How does an antibody grip a surface made largely of loops, where exposed backbone and charged side chains lie among small nonpolar patches? Polar groups that give up water need new partners, and nonpolar ones need a close fit. This is the problem posed by a site on a bacterial peptidyl-prolyl cis-trans isomerase.

Target sequence: MVAELFAADAPNTVNNFVFLANDGFYDDVIFHRVISGFMIQGGDPTGTGRGGPGYRFNDEPVTRPYDRGTLAMANAGPNTNGSQFFIMHADYPLPPNYTIFGKLTSGEDVVDAIAGAQTGANDRPVDPVAISGVTIAES

Starting antibody Fv: VH: QVQLQESGPGLVAPSQSLSITCTVSGFTRRLKLMNWVRQPPGKGLEWLGMIWALGKTDYNSALKSRLSISKDNSKSQVFLKMNSLHTDDTARYYCAREISLKMGYWGQGTTLTVSS VL: DIVLTQSPASLSASVGETVTITCRASGNIDDFLAWYQQKQGKSPQLLVYSASRLEDGVPSRFSGSGSGTQYSLKINSLQPEDFGSYYCQHIYDPPYTFGGGTKLEIK

Predicted starting complex, target first:
């Protein structure tokens, strides 16, 4: 998967994601919650959905729709961003409560494959897919 | 593949301090969710604490005042420090790597004996 | 802290028998439970994670089950190499805890 990050839209959120990615924070982290027709969610190194980076930071204004391939931050209410994020599987009418920080430029077929996985309770995949690594490039 | 190796002093006197090192080798770039577990001779497993990717620590509630866990990512090392040792701290000490729902990578452990 | 109560503390069984070890949590742990086997003088080895998922290389005669606060490890058709100690552990929230252990002896 390749994504463009929207540093102008969400500078703090992009800086957080770049920091964590370059730190290897996301290496071997699973997508622990997947919902076909909606999104795939990951970014918690415990895989439980209860973990994060040990800090929270503020939301940034949402100026884009939640279209297929959009990267957005998961949260537990206003200004509770940590490390968890989701990638939209399909266009979906979410309220603007989740900071958008990027969009896929390629690899939507990989999202389709992950989102199509068989799930158990709490939308947890039976055989979860892990992130092998995240590479940050500046162009 | 990830491999873990503990190293420590082997024998220390009561009231002294312990420092044990876990060295991680393999393809991981950052040490995250590293756990320490001990086992006194003939007894069960006891979780001691953990260090998160960004340095947050959590400890066994009963031992918290005596424990400190730290790491050095550039050396791929995790450190367990324990103060005010008692003979009851005699145990085999393990490091273990937790990731994505499982604690599947364990070192061989290193034995600490606390005796005068 | 969540306390894990393992039962029984020790167990003797014959080769070919089926045994069940139980682990009760003092609070809900949402299937974030693991089972380990430990042979004397060796490191613990992961058998089961997420309550019911077998670790790679673990024989299919081992199985985990349960939910909420009640969990079990079942060993079908016991083999001589299965004797040793067994521990449950949760990774729901720190502090993590282990059960007290079950020593399995082969008759």
């Amino acid at each position: 998967m390749v994504a463009e990050l929207f540093a102008a839209d969400a500078p703090n959120t992009v800086n957080n994601f770049v920091f964590l990615a370059n730190d290897g924070f996301y290496d071997d982290v699973i997508f622990h919650r997947v919902i076909s027709g909606f999104m795939i969610q990951g970014g918690d190194p415990t895989g439980t959905g209860r973990g994060g980076p040990g800090y929270r930071f503020n939301d940034e204004p949402v100026t884009r729709p939640y279209d297929r391939g959009t990267l957005a931050m998961a949260n537990a209410g206003p200004n509770t961003n940590g490390s968890q994020f989701f990638i939209m599987h399909a266009d979906y009418p979410l309220p603007p409560n989740y900071t958008i920080f990027g969009k896929l430029t390629s690899g939507e077929d990989v999202v389709d494959a992950i989102a199509g996985a068989q799930t158990g309770a709490n939308d947890r995949p039976v055989d979860p897919v892990a992130i092998s690594g995240v590479t940050i490039a500046e162009s | 593949q990830v491999q873990l190796q503990e190293s420590g002093p082997g024998l220390v006197a009561p009231s002294q301090s312990l420092s044990i090192t876990c060295t991680v080798s393999g393809f991981t770039r950052r040490l995250k969710l590293m756990n320490w577990v001990r086992q006194p001779p003939g007894k069960g497993l006891e979780w001691l604490g953990m260090i998160w990717a960004l340095g947050k620590t959590d400890y066994n509630s009963a031992l918290k005042s005596r424990l400190s866990i730290s790491k050095d990512n550039s050396k791929s090392q995790v450190f367990l420090k324990m103060n005010s040792l008692h003979t009851d701290d005699t145990a085999r000490y393990y490091c273990a790597r937790e990731i994505s729902l499982k604690m599947g990578y364990w070192g061989q452990g290193t034995t600490l004996t606390v005796s005068s | 802290d969540i306390v894990l109560t393992q039962s029984p503390a020790s167990l003797s069984a014959s080769v070919g028998e089926t045994v069940t070890i139980t682990c009760r949590a003092s609070g809900n742990i949402d299937d974030f439970l693991a089972w380990y086997q430990q042979k004397q003088g060796k490191s613990p080895q992961l058998l089961v994670y997420s309550a019911s998922r077998l670790e790679d290389g673990v024989p299919s005669r081992f199985s985990g089950s349960g939910s909420g606060t009640q969990y079990s490890l079942k060993i079908n058709s016991l083999q001589p190499e299965d004797f040793g100690s067994y521990y449950c552990q949760h990774i729901y929230d720190p502090p993590y805890t282990f059960g007290g252990g079950t020593k399995l002896e082969i008759k």

All structures and binding effects here are computed estimates that await experimental testing. The prefixes H: and L: mark the binder's heavy and light chains, each numbered sequentially, and unprefixed residues belong to the target. Each variant is built on, and compared with, the baseline, meaning the best design so far.

## Variant 1: H:E98L

H:Glu98, in CDR-H3, only grazes Thr46. The H:E98L variant shows better predicted binding and becomes the baseline.

Leucine rests against Thr46, and L:Ile91 gains contact with Thr48. A nonpolar side chain probably suits the threonine methyl group better than a carboxylate, which is costly to strip of water.

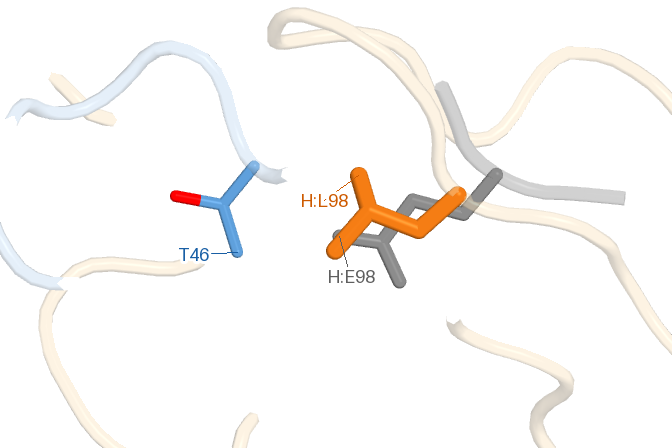
H:E98L beside Thr46, with the old side chain gray, the new one orange and the target blue. The close-ups each come from a single predicted structure, whose polar contacts are dashed; a bond that most other predictions lack is treated as absent in the text.

## Variant 2: H:K56H and L:F32L

H:Lys56, in CDR-H2, lies against Gly54, while L:Phe32, in CDR-L1, touches Thr48 and Arg124. With histidine and leucine in their respective places, the modelled interaction gains strength, and both edits are carried forward.

Histidine finds no stable partner here, leucine keeps only Thr48, and H:Arg30 gains a hydrogen bond to the Asp23 backbone. These contacts do not readily explain the gain, and neither edit can be credited alone.

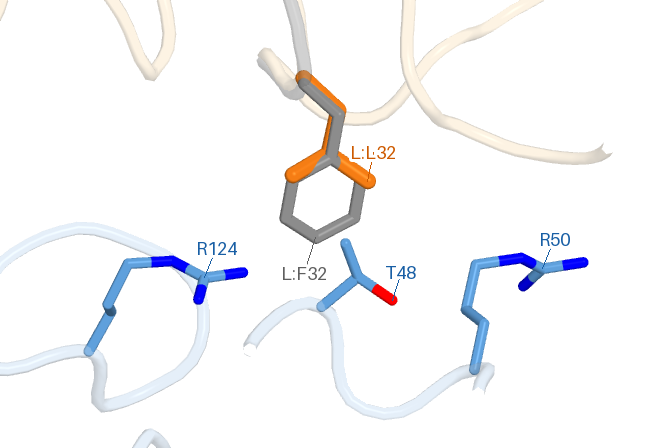
L:F32L with Thr48, Arg50 and Arg124.

## Variant 3: H:R29Q

H:Arg29, in CDR-H1, forms a salt bridge with Asp27 and a hydrogen bond to the Ala21 backbone. Carrying H:R29Q, the binder is about unchanged in predicted binding, so arginine stays.

Glutamine touches Asp27 and hydrogen bonds to Asp28, while H:Arg30 loses its bond to the Asp23 backbone. The salt bridge may be worth little overall.

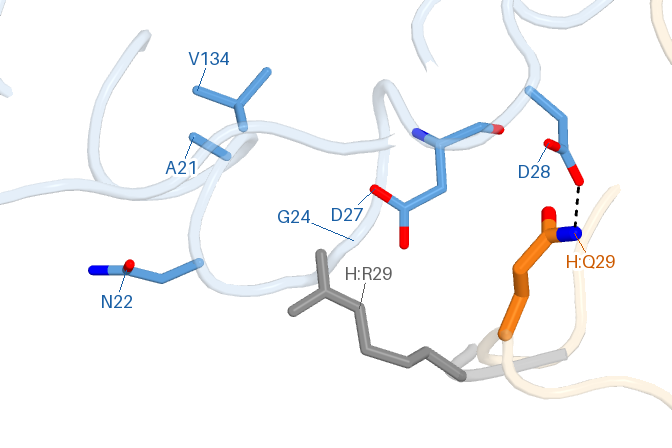
H:R29Q with Ala21, Asp27 and Asp28.

## Variant 4: H:L54A

H:Leu54, in CDR-H2, nestles against Phe19, Pro53 and Tyr55. The H:L54A variant shows poorer computed binding and is set aside.

Alanine scarcely reaches Pro53 and misses the aromatic rings. CDR-H1 gains contacts with Gly24 and Pro45 but loses its bond to the Asp23 backbone. The likely cost is leaving a hydrophobic patch uncovered.

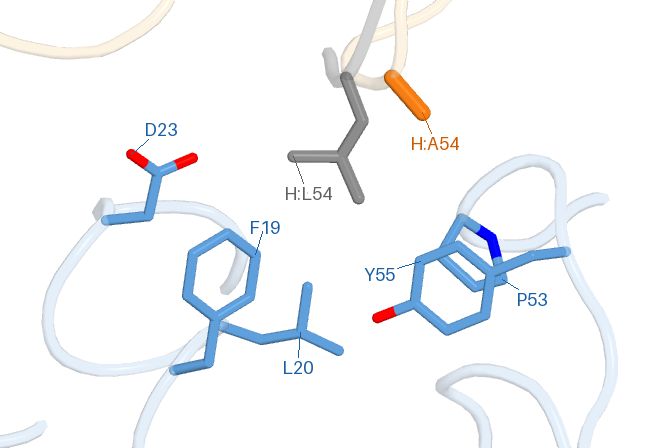
H:L54A with Phe19, Pro53 and Tyr55.

## Variant 5: H:R30N

H:Arg30, in CDR-H1, lies along Asp23 and Gly24, engaging Asp23 through a salt bridge and a bond to its backbone. The interaction made by H:R30N is predicted to gain strength, and this variant becomes the baseline.

Asparagine touches Asp23 and hydrogen bonds to it. Nearby, H:Lys32 trades a bond to the Phe25 backbone for contact with Pro45. Perhaps the salt bridge does not repay the cost of immobilizing and desolvating a long, charged side chain.

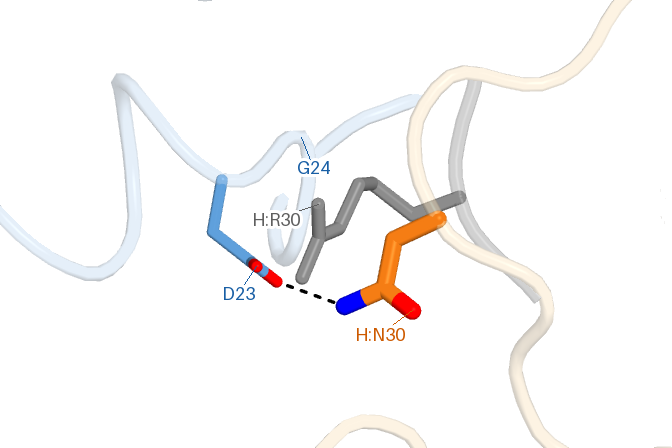
H:R30N with Asp23 and Gly24.

## Variant 6: H:S100Q

H:Ser100, in CDR-H3, touches Ile30 and hydrogen bonds to the backbone of Asp28 and Ile30, while its own backbone pairs with that of Pro45. Carrying H:S100Q, the binder is impaired in predicted binding, so serine stays.

Glutamine keeps the Asp28 bond but loses those to Ile30 and Pro45. Despite some new contacts elsewhere, H:Lys32 and H:Ile99 leave Pro45, and the salt bridge from H:Arg97 to Asp28 breaks. Glutamine seems too long for this close approach to the target backbone.

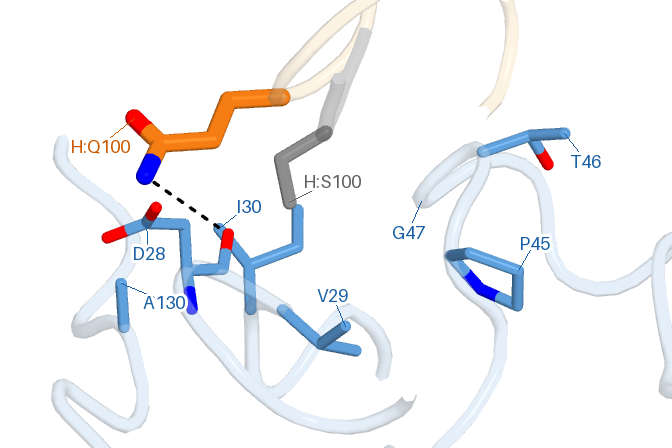
H:S100Q with Asp28, Ile30 and Pro45.

## Variant 7: H:R29S

H:Arg29 now touches Gly24 as well as Ala21 and Asp27. The H:R29S variant shows essentially unchanged predicted binding and is not adopted.

Serine merely brushes Asp27, and H:Asn30 gains a bond to the Asp23 backbone. Together with the glutamine result, this suggests that neither length nor charge matters much here.

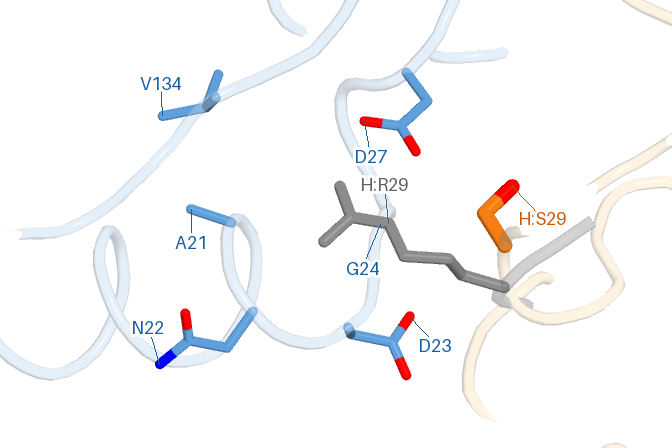
H:R29S with Ala21, Gly24 and Asp27.

## Variant 8: H:I99N

H:Ile99, in CDR-H3, sits against Asp28 and Pro45. With H:I99N, the modelled interaction loses strength against the baseline, and isoleucine is retained.

Asparagine hardly meets either residue. H:Arg97 also loses its salt bridge, H:Lys32 its Pro45 contact and H:Arg29 its Ala21 bond. A polar amide is probably a poor substitute for branched hydrocarbon against the proline ring.

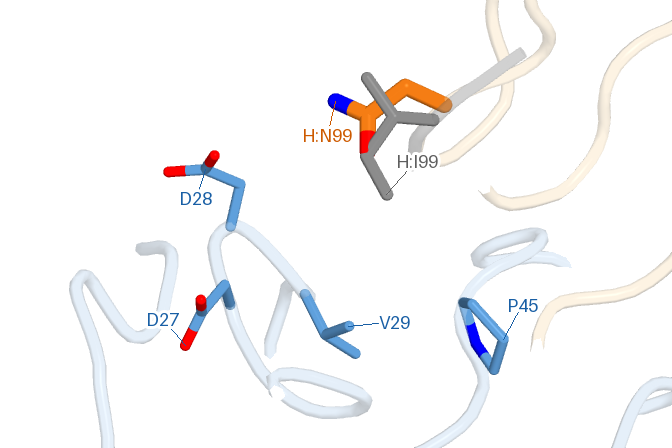
H:I99N with Asp28 and Pro45.

## Variant 9: L:R53S

L:Arg53, in CDR-L2, leans on Val126 and hydrogen bonds to its backbone. Carrying L:R53S, the binder is expected to bind about as well as the baseline, which stands.

Serine makes only glancing contact with Val126, so the arginine's interactions appear dispensable.

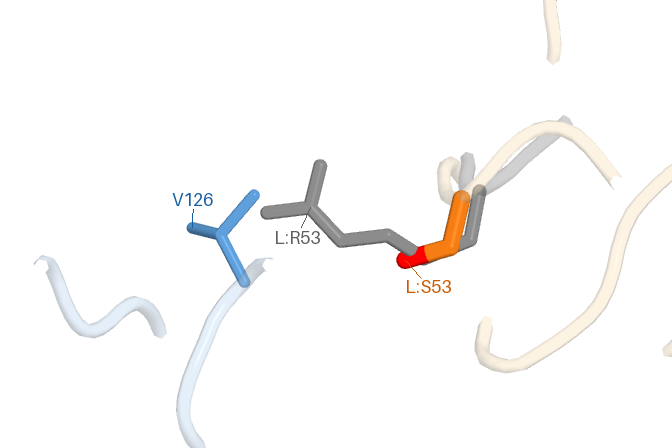
L:R53S beside Val126.

## Variant 10: L:R53Y

The same arginine next to Val126 now becomes tyrosine. The computed interaction roughly keeps the strength of the baseline, and the edit is not kept.

Tyrosine touches Arg124 and Val126 and bonds to the Arg124 backbone. Since small, aromatic and charged residues fare alike, this position probably contributes little.

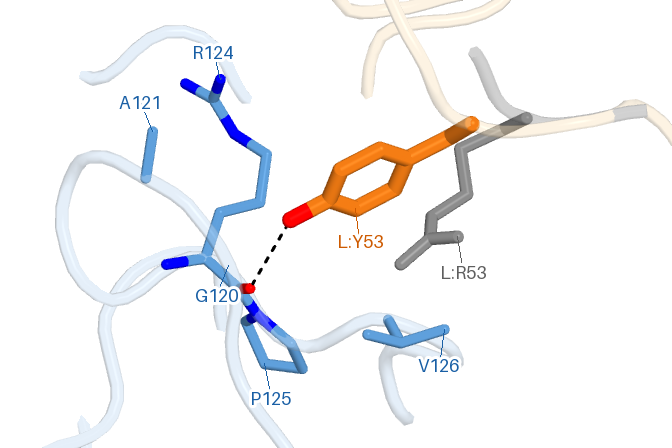
L:R53Y with Arg124, Pro125 and Val126.

## Variant 11: L:Y92Q

L:Tyr92, in CDR-L3, lies against Arg50 and hydrogen bonds to it through both backbone and side chain. The L:Y92Q variant shows about the same predicted binding, so tyrosine stays.

Glutamine keeps the contact without the hydrogen bonds. Water may satisfy these groups nearly as well as they satisfy each other.

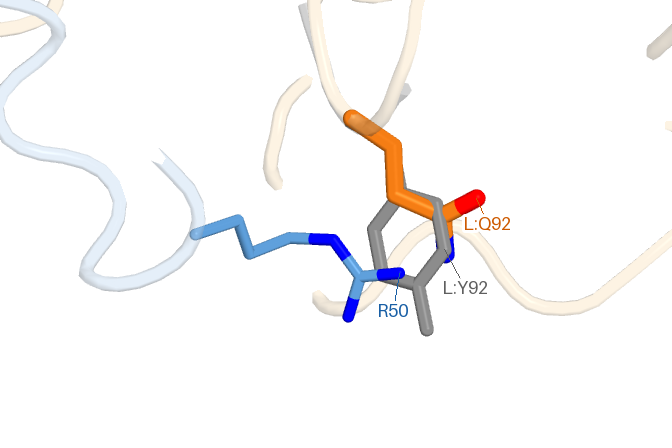
L:Y92Q beside Arg50.

## Variant 12: H:N30L

H:Asn30 touches Asp23 and hydrogen bonds to it. Carrying H:N30L, the binder is about unchanged in modelled binding, and asparagine remains.

Leucine spreads over Asp23, Gly24 and Phe25, while H:Lys32 swaps its Pro45 contact for a bond to the Phe25 backbone. Packing can apparently replace hydrogen bonding here. Both residues are neutral and shorter than arginine, which may be what counts.

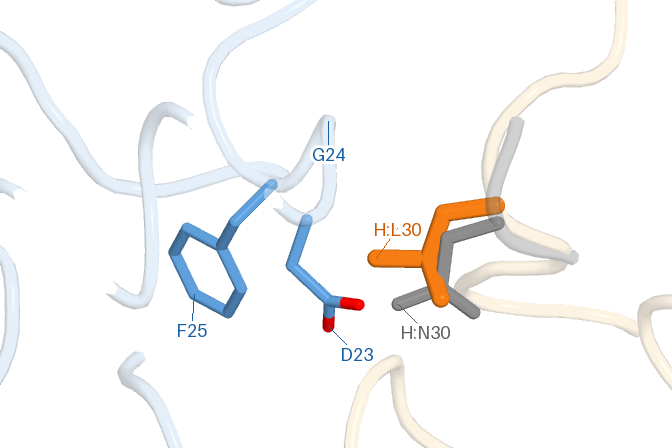
H:N30L with Asp23, Gly24 and Phe25.

## Variant 13: H:L33P and H:L101V

H:Leu33, in CDR-H1, covers Pro45 and Thr46. H:Leu101, in CDR-H3, touches Ile30, Gly47, Thr48 and Arg124, and pairs backbone to backbone with Thr46. With proline and valine in their respective places, the predicted interaction loses a great deal of strength, and both edits are dropped.

Proline loses Thr46, while valine keeps the backbone bond but no longer reaches Ile30 or Arg124. Neighboring contacts rearrange, and the H:Arg97 salt bridge breaks. Shorter side chains may leave gaps, and proline may distort its loop, but the effects of the edits cannot be separated.

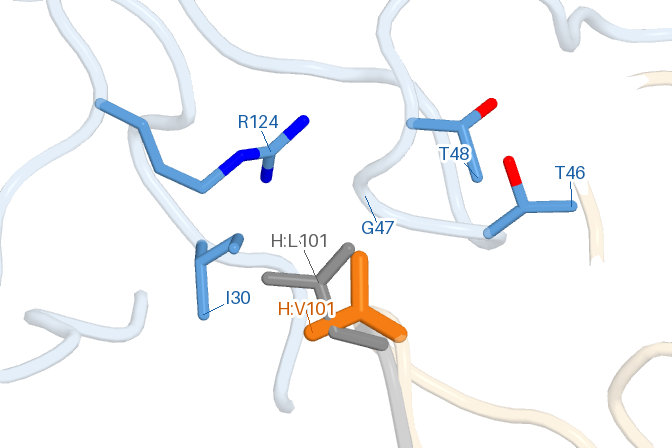
H:L101V with Ile30, Thr46, Thr48 and Arg124.

## Variant 14: H:S100N

H:Ser100 bonds to the target backbone at Asp28, Ile30 and Pro45. The H:S100N variant shows essentially unchanged computed binding, and serine stays.

Asparagine preserves all these bonds. Among the shifts elsewhere, H:Leu101 loses Ile30 and H:Leu54 gains Leu20 and Phe25. One methylene shorter than glutamine, asparagine seems to fit where the longer amide does not.

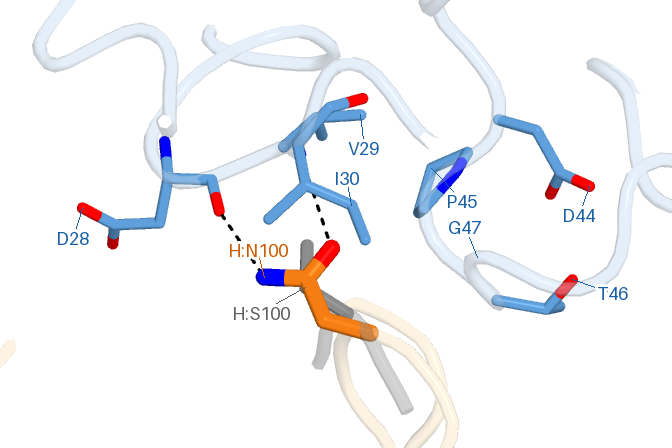
H:S100N with Asp28, Ile30 and Pro45.

## What this target wants

The best design combines H:E98L, H:K56H, L:F32L and H:R30N, and is predicted to bind far better than the starting Fv.

Final sequence: VH: QVQLQESGPGLVAPSQSLSITCTVSGFTRNLKLMNWVRQPPGKGLEWLGMIWALGHTDYNSALKSRLSISKDNSKSQVFLKMNSLHTDDTARYYCARLISLKMGYWGQGTTLTVSS VL: DIVLTQSPASLSASVGETVTITCRASGNIDDLLAWYQQKQGKSPQLLVYSASRLEDGVPSRFSGSGSGTQYSLKINSLQPEDFGSYYCQHIYDPPYTFGGGTKLEIK

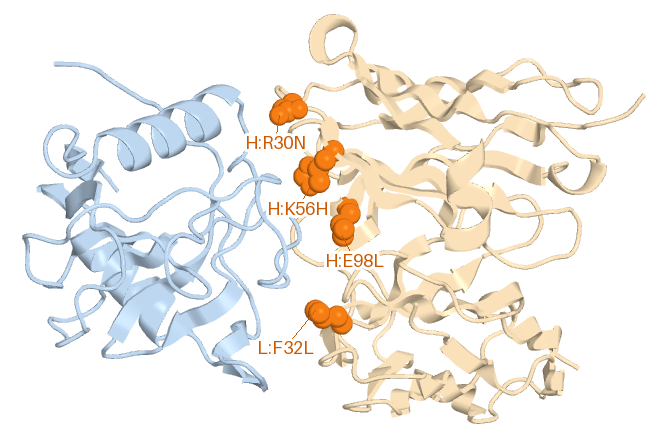
The final complex, with the target pale blue, the binder pale orange and the side chains that differ from the start as orange spheres.

The predictions favor an interface carried mainly by the heavy chain, with nonpolar side chains around a polar anchor. H:Leu54 covers Phe19, Pro53 and Tyr55, H:Ile99 meets Pro45, and H:Leu98 meets Thr46. H:Leu33 and H:Leu101 are also worth keeping, though they are tested only together. The anchor at H:100 calls for a compact polar residue, serine or asparagine, that bonds to the target backbone.

At H:30 the models prefer a neutral, medium-sized residue to arginine, whereas H:29, L:53 and L:92 tolerate the replacements tried. The salt bridge from H:Arg97 to Asp28 disappears in several variants predicted to be weaker, but its own contribution is untested.

The predictions argue against shrinking H:54, placing glutamate at H:98, making H:99 polar or lengthening H:100 to glutamine. On this surface, they reward close packing and satisfied backbone groups more consistently than opposite charges alone.